Researcher: The target is NADPH-dependent 7-cyano-7-deazaguanine reductase from Aquifex aeolicus.

Target sequence: MEAKEKKYGEIEIEKAQLEAWPNPNPERDYMIEITFPEFTCLCPRSGYPDFATIKIRYIPDKYIVELKSLKLWLNKFRNRYISHEAATNEIYQALYDLLKPRFLEVVGDFHPRGNVHTVVRVRSDENYG

Starting minibinder: SERERRKREILEFLRSGKGKVDFFKTKNGRFVVLLEDESGFASRVFFLEEDEFFETLRAAREEEERRRREQ

This is the structural model for those sequences.
Amino acid sequence: MEAKEKKYGEIEIEKAQLEAWPNPNPERDYMIEITFPEFTCLCPRSGYPDFATIKIRYIPDKYIVELKSLKLWLNKFRNRYISHEAATNEIYQALYDLLKPRFLEVVGDFHPRGNVHTVVRVRSDENYG
Amino acid sequence: SERERRKREILEFLRSGKGKVDFFKTKNGRFVVLLEDESGFASRVFFLEEDEFFETLRAAREEEERRRREQ
Repeated sequence: MEAKEKKYGEIEIEKAQLEAWPNPNPERDYMIEITFPEFTCLCPRSGYPDFATIKIRYIPDKYIVELKSLKLWLNKFRNRYISHEAATNEIYQALYDLLKPRFLEVVGDFHPRGNVHTVVRVRSDENYG
Repeated sequence: SERERRKREILEFLRSGKGKVDFFKTKNGRFVVLLEDESGFASRVFFLEEDEFFETLRAAREEEERRRREQ
């Protein structure tokens, strides 16, 4: 059996870990918004790819996420069999644990499959509407 | 006053129907009003004192109820 050659990006993704950097302005409350429009994972039932836009919105405390590490780490999901809900919650929990932010929201906006459109939203706040 | 200007800006955005207004409290106790535009980005973020936050929230809820009755 022949092993397939791995591309540079595949190797880089395999090694990726989320990295936190110091917040340059911890004295200030400000919001960071990050959009990752080409998120992919595999449907656990069918094995077909699912596609999503991941939207991350947070108010940092001591740490901000390093963007290259985030990009690579999110790309690890492209070979994962995982539900929309589980993927969004895993992203939320990983970022929350790493950054310990004052506020975090992660939205998984999954592309429609058939007649179903799923948007998963996970938030750290006490919401008043 | 600045407080009245902020309240007016928030209510005008709500009336415009161009997006969503989100009221929340962070885990470290900050009161936040977020104006989210049609693209899903935050166009404005306000960090308010508690009394201003709840005054603004009450006004926003009253505006939503009035609009519902008038439709």

Modeller: Every structure and binding outcome here is computed rather than measured.

Researcher: For the first trial, is F47L worth synthesizing if I want tighter binding?

Modeller: No, it is predicted to bind far worse. Phe47, on the binder's third strand, rests against target Asp29 and Ile59. With leucine no reliable pose emerges, suggesting that the broad aromatic ring matters.

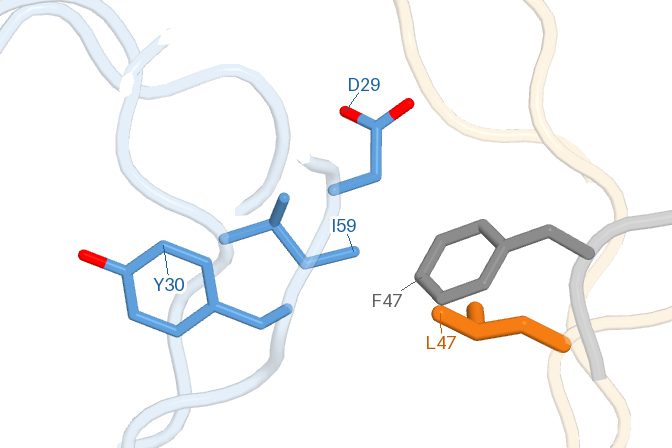
F47L, with the old side chain gray, the new one orange, and target Asp29, Tyr30 and Ile59 blue. These views use one predicted model apiece and draw its polar contacts as dashes; only those that persist from model to model count as bonds in the text.

Researcher: Would one anticipate A42Y binding less well than the incumbent, our best design so far?

Modeller: Yes, weaker binding is anticipated. The binder's loop residue Ala42 hydrogen-bonds through its backbone to target Glu33. Tyrosine leans on Glu33 instead, and new contacts elsewhere apparently fail to compensate.

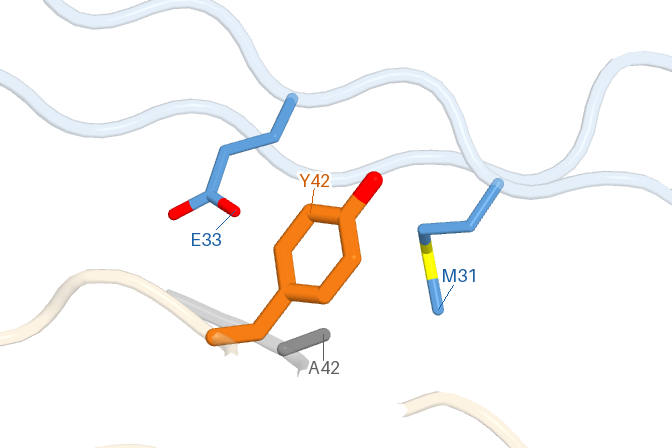
A42Y beside target Met31 and Glu33.

Researcher: How does T26Y stack up against the incumbent?

Modeller: Roughly level, as modelled. Thr26, on the binder's first strand, touches target Phe103. Tyrosine also reaches target Ile59 and Arg102 and hydrogen-bonds to Asp29, but the adjoining binder loop loses contacts with Arg102, perhaps cancelling the gain.

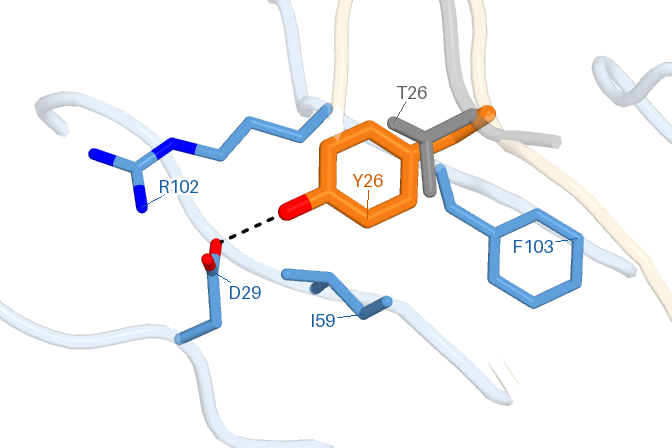
T26Y among target Asp29, Ile59, Arg102 and Phe103.

Researcher: L34D and the incumbent bind about equally: true or false?

Modeller: True, by prediction. On the binder's second strand, packing against target Arg57 becomes a salt bridge, while binder Gly40 loses its bond to that residue. Arginine offers both a hydrocarbon stem and a charged tip, so either partner may suit it.

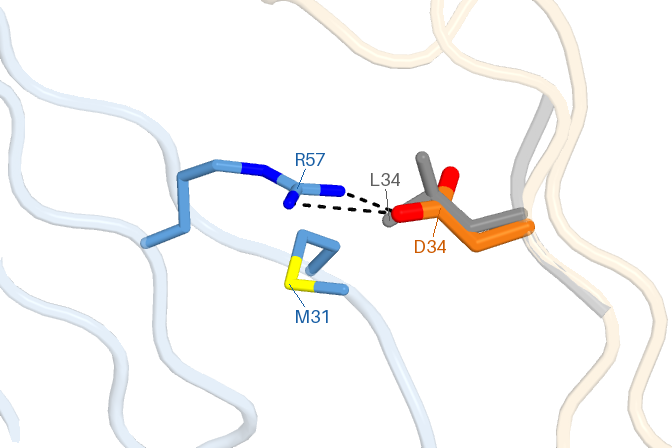
L34D with target Met31 and Arg57.

Researcher: Is F47R worth making for tighter binding?

Modeller: No, far weaker binding is expected, and no dependable pose is found. Arginine could in principle pair with target Asp29, but seemingly cannot replace the ring's packing there and on Ile59.

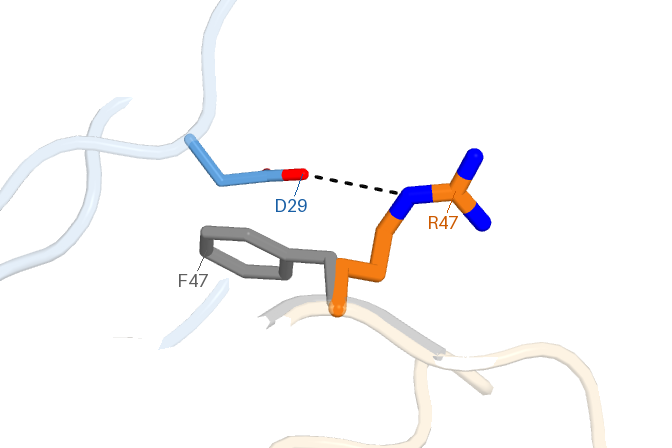
F47R near target Asp29, with the old binder laid onto the new pose.

Researcher: Should I anticipate weaker binding from T26W?

Modeller: Yes, that is the prediction. The pose is too uncertain to say what replaces threonine's contact with target Phe103. Since tyrosine is tolerated, tryptophan may just exceed the available room.

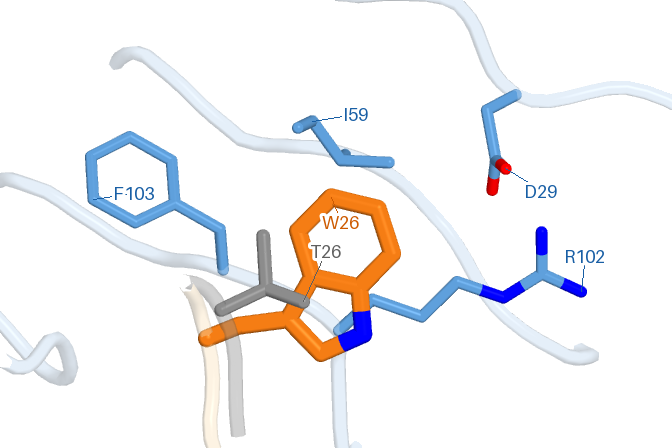
T26W with target Asp29, Ile59, Arg102 and Phe103.

Researcher: Where does D22S stand against the incumbent?

Modeller: Behind it in predicted binding. Asp22, on the binder's first strand, forms a salt bridge with target Arg123 and a hydrogen bond with Asn127. Serine only grazes Arg123 and Gly129. Losing those bonds probably outweighs relieving the repulsion from target Glu105.

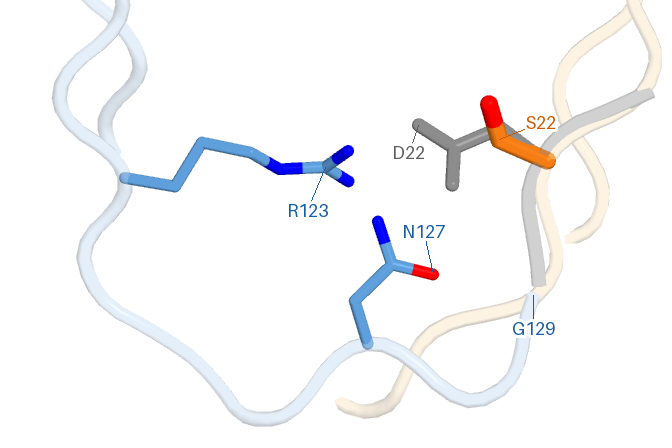
D22S near target Arg123, Asn127 and Gly129.

Researcher: True or false: S43A binds about as well as the incumbent?

Modeller: True, as computed. Neither side chain at this third-strand binder position steadily touches the target, which may explain the indifference.

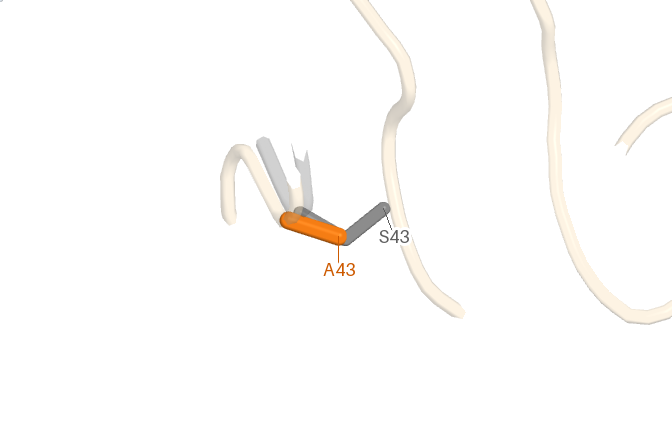
S43A, with no target residue close enough to draw.

Researcher: Would F41G be worth synthesizing?

Modeller: Probably not; predicted binding looks unchanged. Phe41, in a binder loop, only brushes target Glu33, Thr35 and Arg57, and glycine still skims Glu33 and Arg57. This ring appears dispensable.

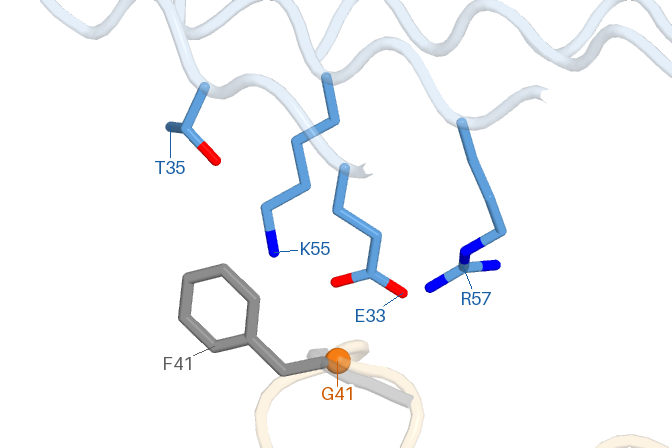
F41G beside target Glu33, Thr35, Lys55 and Arg57.

Researcher: Would one expect F54Y to bind less well?

Modeller: No, slightly better binding is expected, and it becomes the incumbent. On the binder's second helix, the ring still lies against target Tyr128 and now hydrogen-bonds to it. That may help, as may a new bond from binder Asn28 to target Asp29.

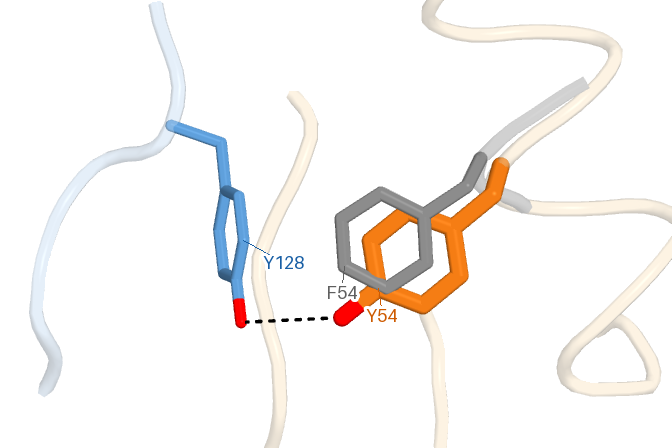
F54Y with target Tyr128.

Researcher: With F54Y carried forward, how does A42Y compare?

Modeller: It is predicted to fall behind again. The backbone bond to target Glu33 goes, and this time tyrosine finds no steady contact. Binder Gly40 also loses its bond to target Arg57, so the bulk may disturb the loop.

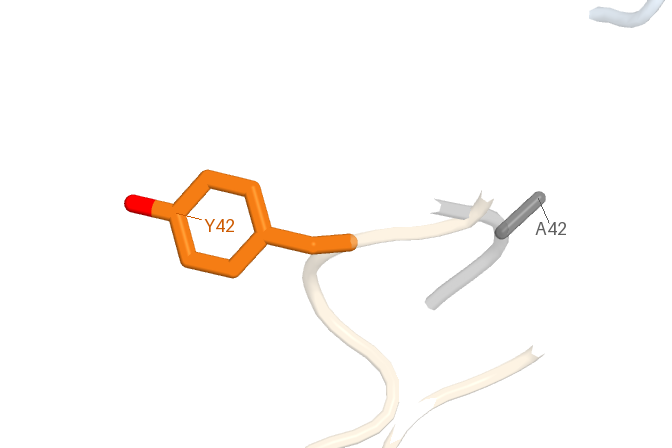
A42Y, with the old binder laid onto the new pose and no target residue near enough to draw.

Researcher: Suppose I claim F47I and the incumbent bind about equally.

Modeller: False; its modelled binding is far worse. Like leucine and arginine, isoleucine yields no trustworthy pose. Hydrophobicity alone seems insufficient against target Asp29 and Ile59, which points to phenylalanine's flat shape.

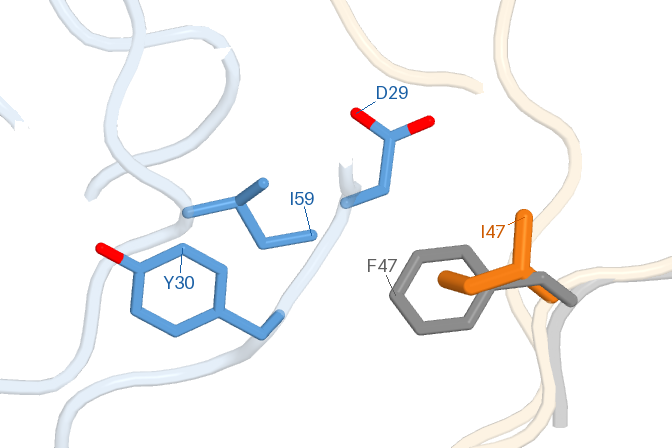
F47I near target Asp29, Tyr30 and Ile59.

Researcher: Does V21N merit synthesis for tighter binding?

Modeller: Probably not; computed binding is about the same. Val21, on the binder's first strand, scarcely reaches target Gly129, and asparagine holds no lasting contact, so the position looks peripheral.

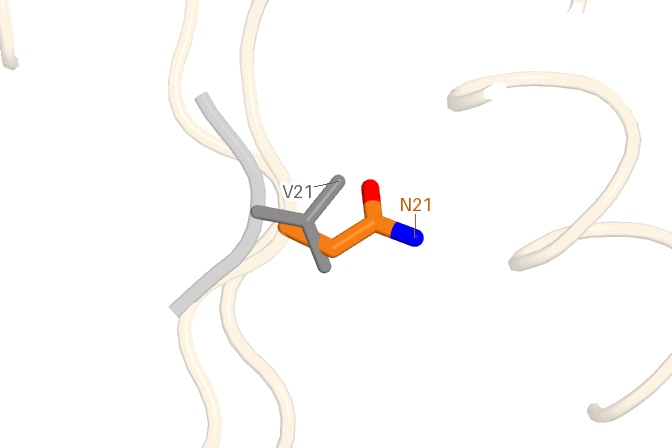
V21N, with no target residue within drawing distance.

Researcher: Would you anticipate a loss of binding with K27R?

Modeller: No, better binding is predicted, and the mutation is kept alongside F54Y. This binder loop residue retains its packing and backbone bond with target Arg102 and now also lies against Tyr96. Arginine's flat guanidinium group suits aromatic neighbours, though new packing of binder Phe24 on target Ile59 could also contribute.

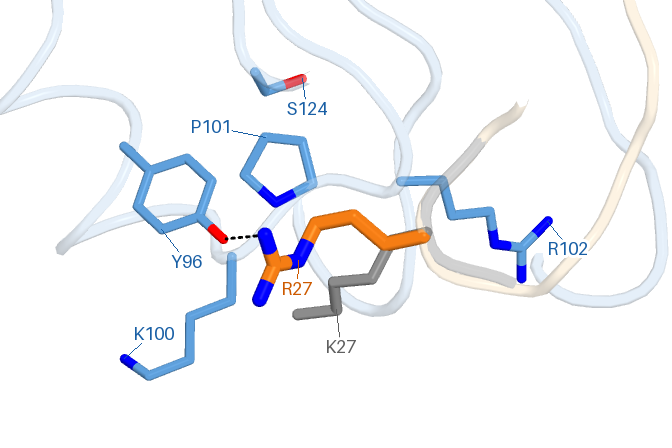
K27R among target Tyr96, Lys100, Pro101, Arg102 and Ser124.

Researcher: How does F23N fare against that new incumbent?

Modeller: Ahead in predicted binding, so it too is carried forward. Phe23, on the binder's first strand, has packing and a backbone bond with target Tyr128; Asn23 instead has a backbone hydrogen bond with target Arg123. The strand may settle differently, but the contacts don't clearly explain the gain.

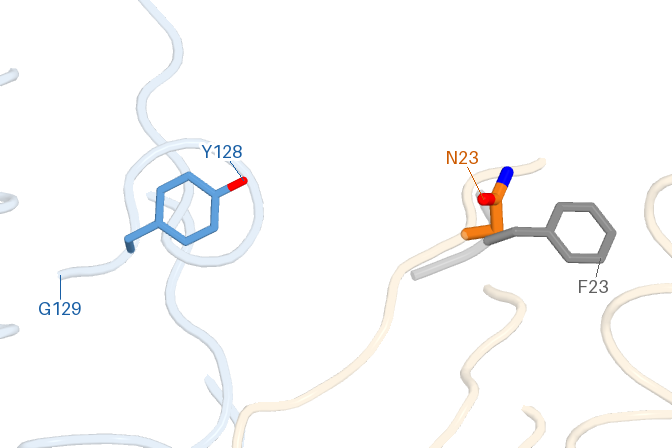
F23N beside target Tyr128 and Gly129.

Researcher: E36Q leaves binding about equal: true or false?

Modeller: False; it is predicted to bind worse. Glu36, on the binder's second strand, forms a salt bridge with target Arg57. Glutamine, similar in size but neutral, keeps only a hydrogen bond, suggesting that the charge helps.

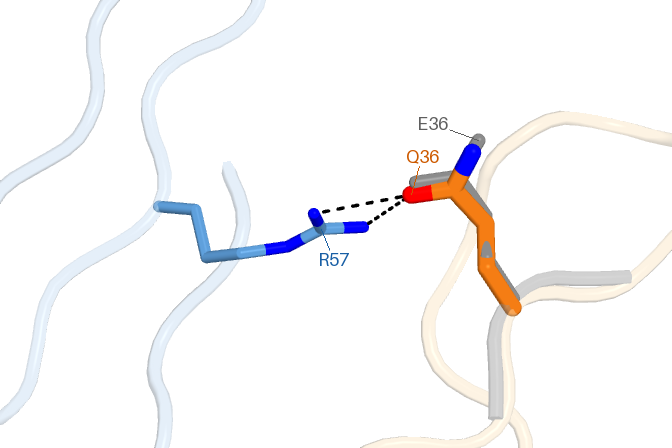
E36Q with target Arg57.

Researcher: Is F41N worth making?

Modeller: Probably not; modelled binding hardly moves. Asparagine replaces the ring's glancing contacts with a hydrogen bond to target Lys55. Such a bond may gain little over bonding to water.

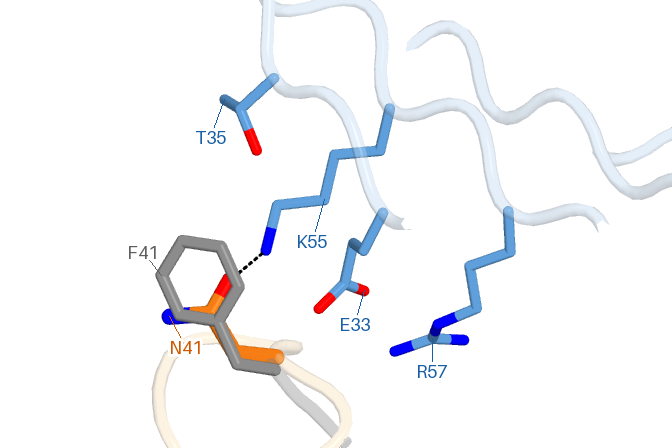
F41N near target Glu33, Thr35, Lys55 and Arg57.

Researcher: Would one anticipate D22E binding less well than the incumbent?

Modeller: Yes, weaker binding is anticipated, even though glutamate forms salt bridges with target Arg121 and Arg123. Binder Lys20 now sits near the like-charged Arg121, and binder Phe24 loses contact with target Asp125, so the extra length may shift the strand unfavorably.

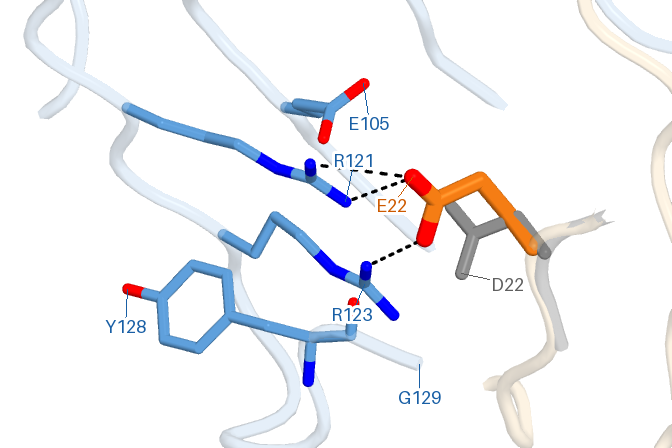
D22E with target Glu105, Arg121 and Arg123.

Researcher: Which design is best overall?

Modeller: F23N+K27R+F54Y, predicted to bind far better than the start, with moderate confidence in its interface.

Final sequence: SERERRKREILEFLRSGKGKVDNFKTRNGRFVVLLEDESGFASRVFFLEEDEFYETLRAAREEEERRRREQ

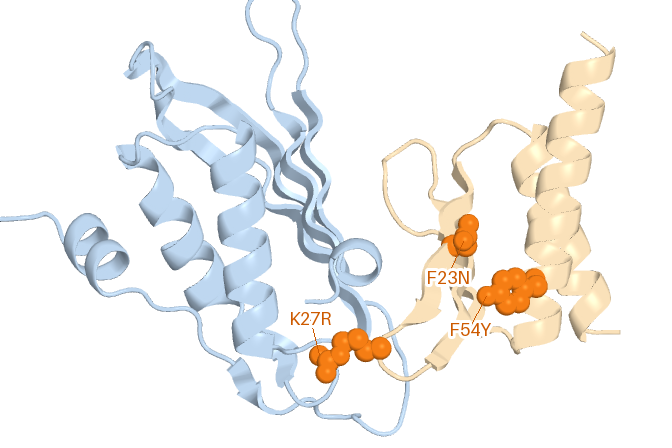
The final complex, with the target pale blue, the binder pale orange and the F23N+K27R+F54Y side chains as orange spheres.

Researcher: What does this target want from a binder?

Modeller: Above all, the predictions favor binder Phe47 against target Asp29 and Ile59. They also favor acidic side chains facing target arginines: a short Asp22 for Arg123, and Glu36 for Arg57. Binder Phe24 and Arg30 add packing and a salt bridge, though neither is varied.

On the binder, they prefer Asn23 near target Arg123, Arg27 bonding to the target backbone from Lys100 to Arg102, and, slightly, Tyr54. The reasons are tentative, since neither Arg27's contact with target Tyr96 nor Tyr54's with target Tyr128 stands out in the final model.

The mutations tried at binder positions 21, 34, 41 and 43 make little predicted difference. The predictions disfavor tyrosine at 42, tryptophan at 26, removing the charge at 22 or 36, lengthening Asp22 and, most strongly, giving up the ring at 47.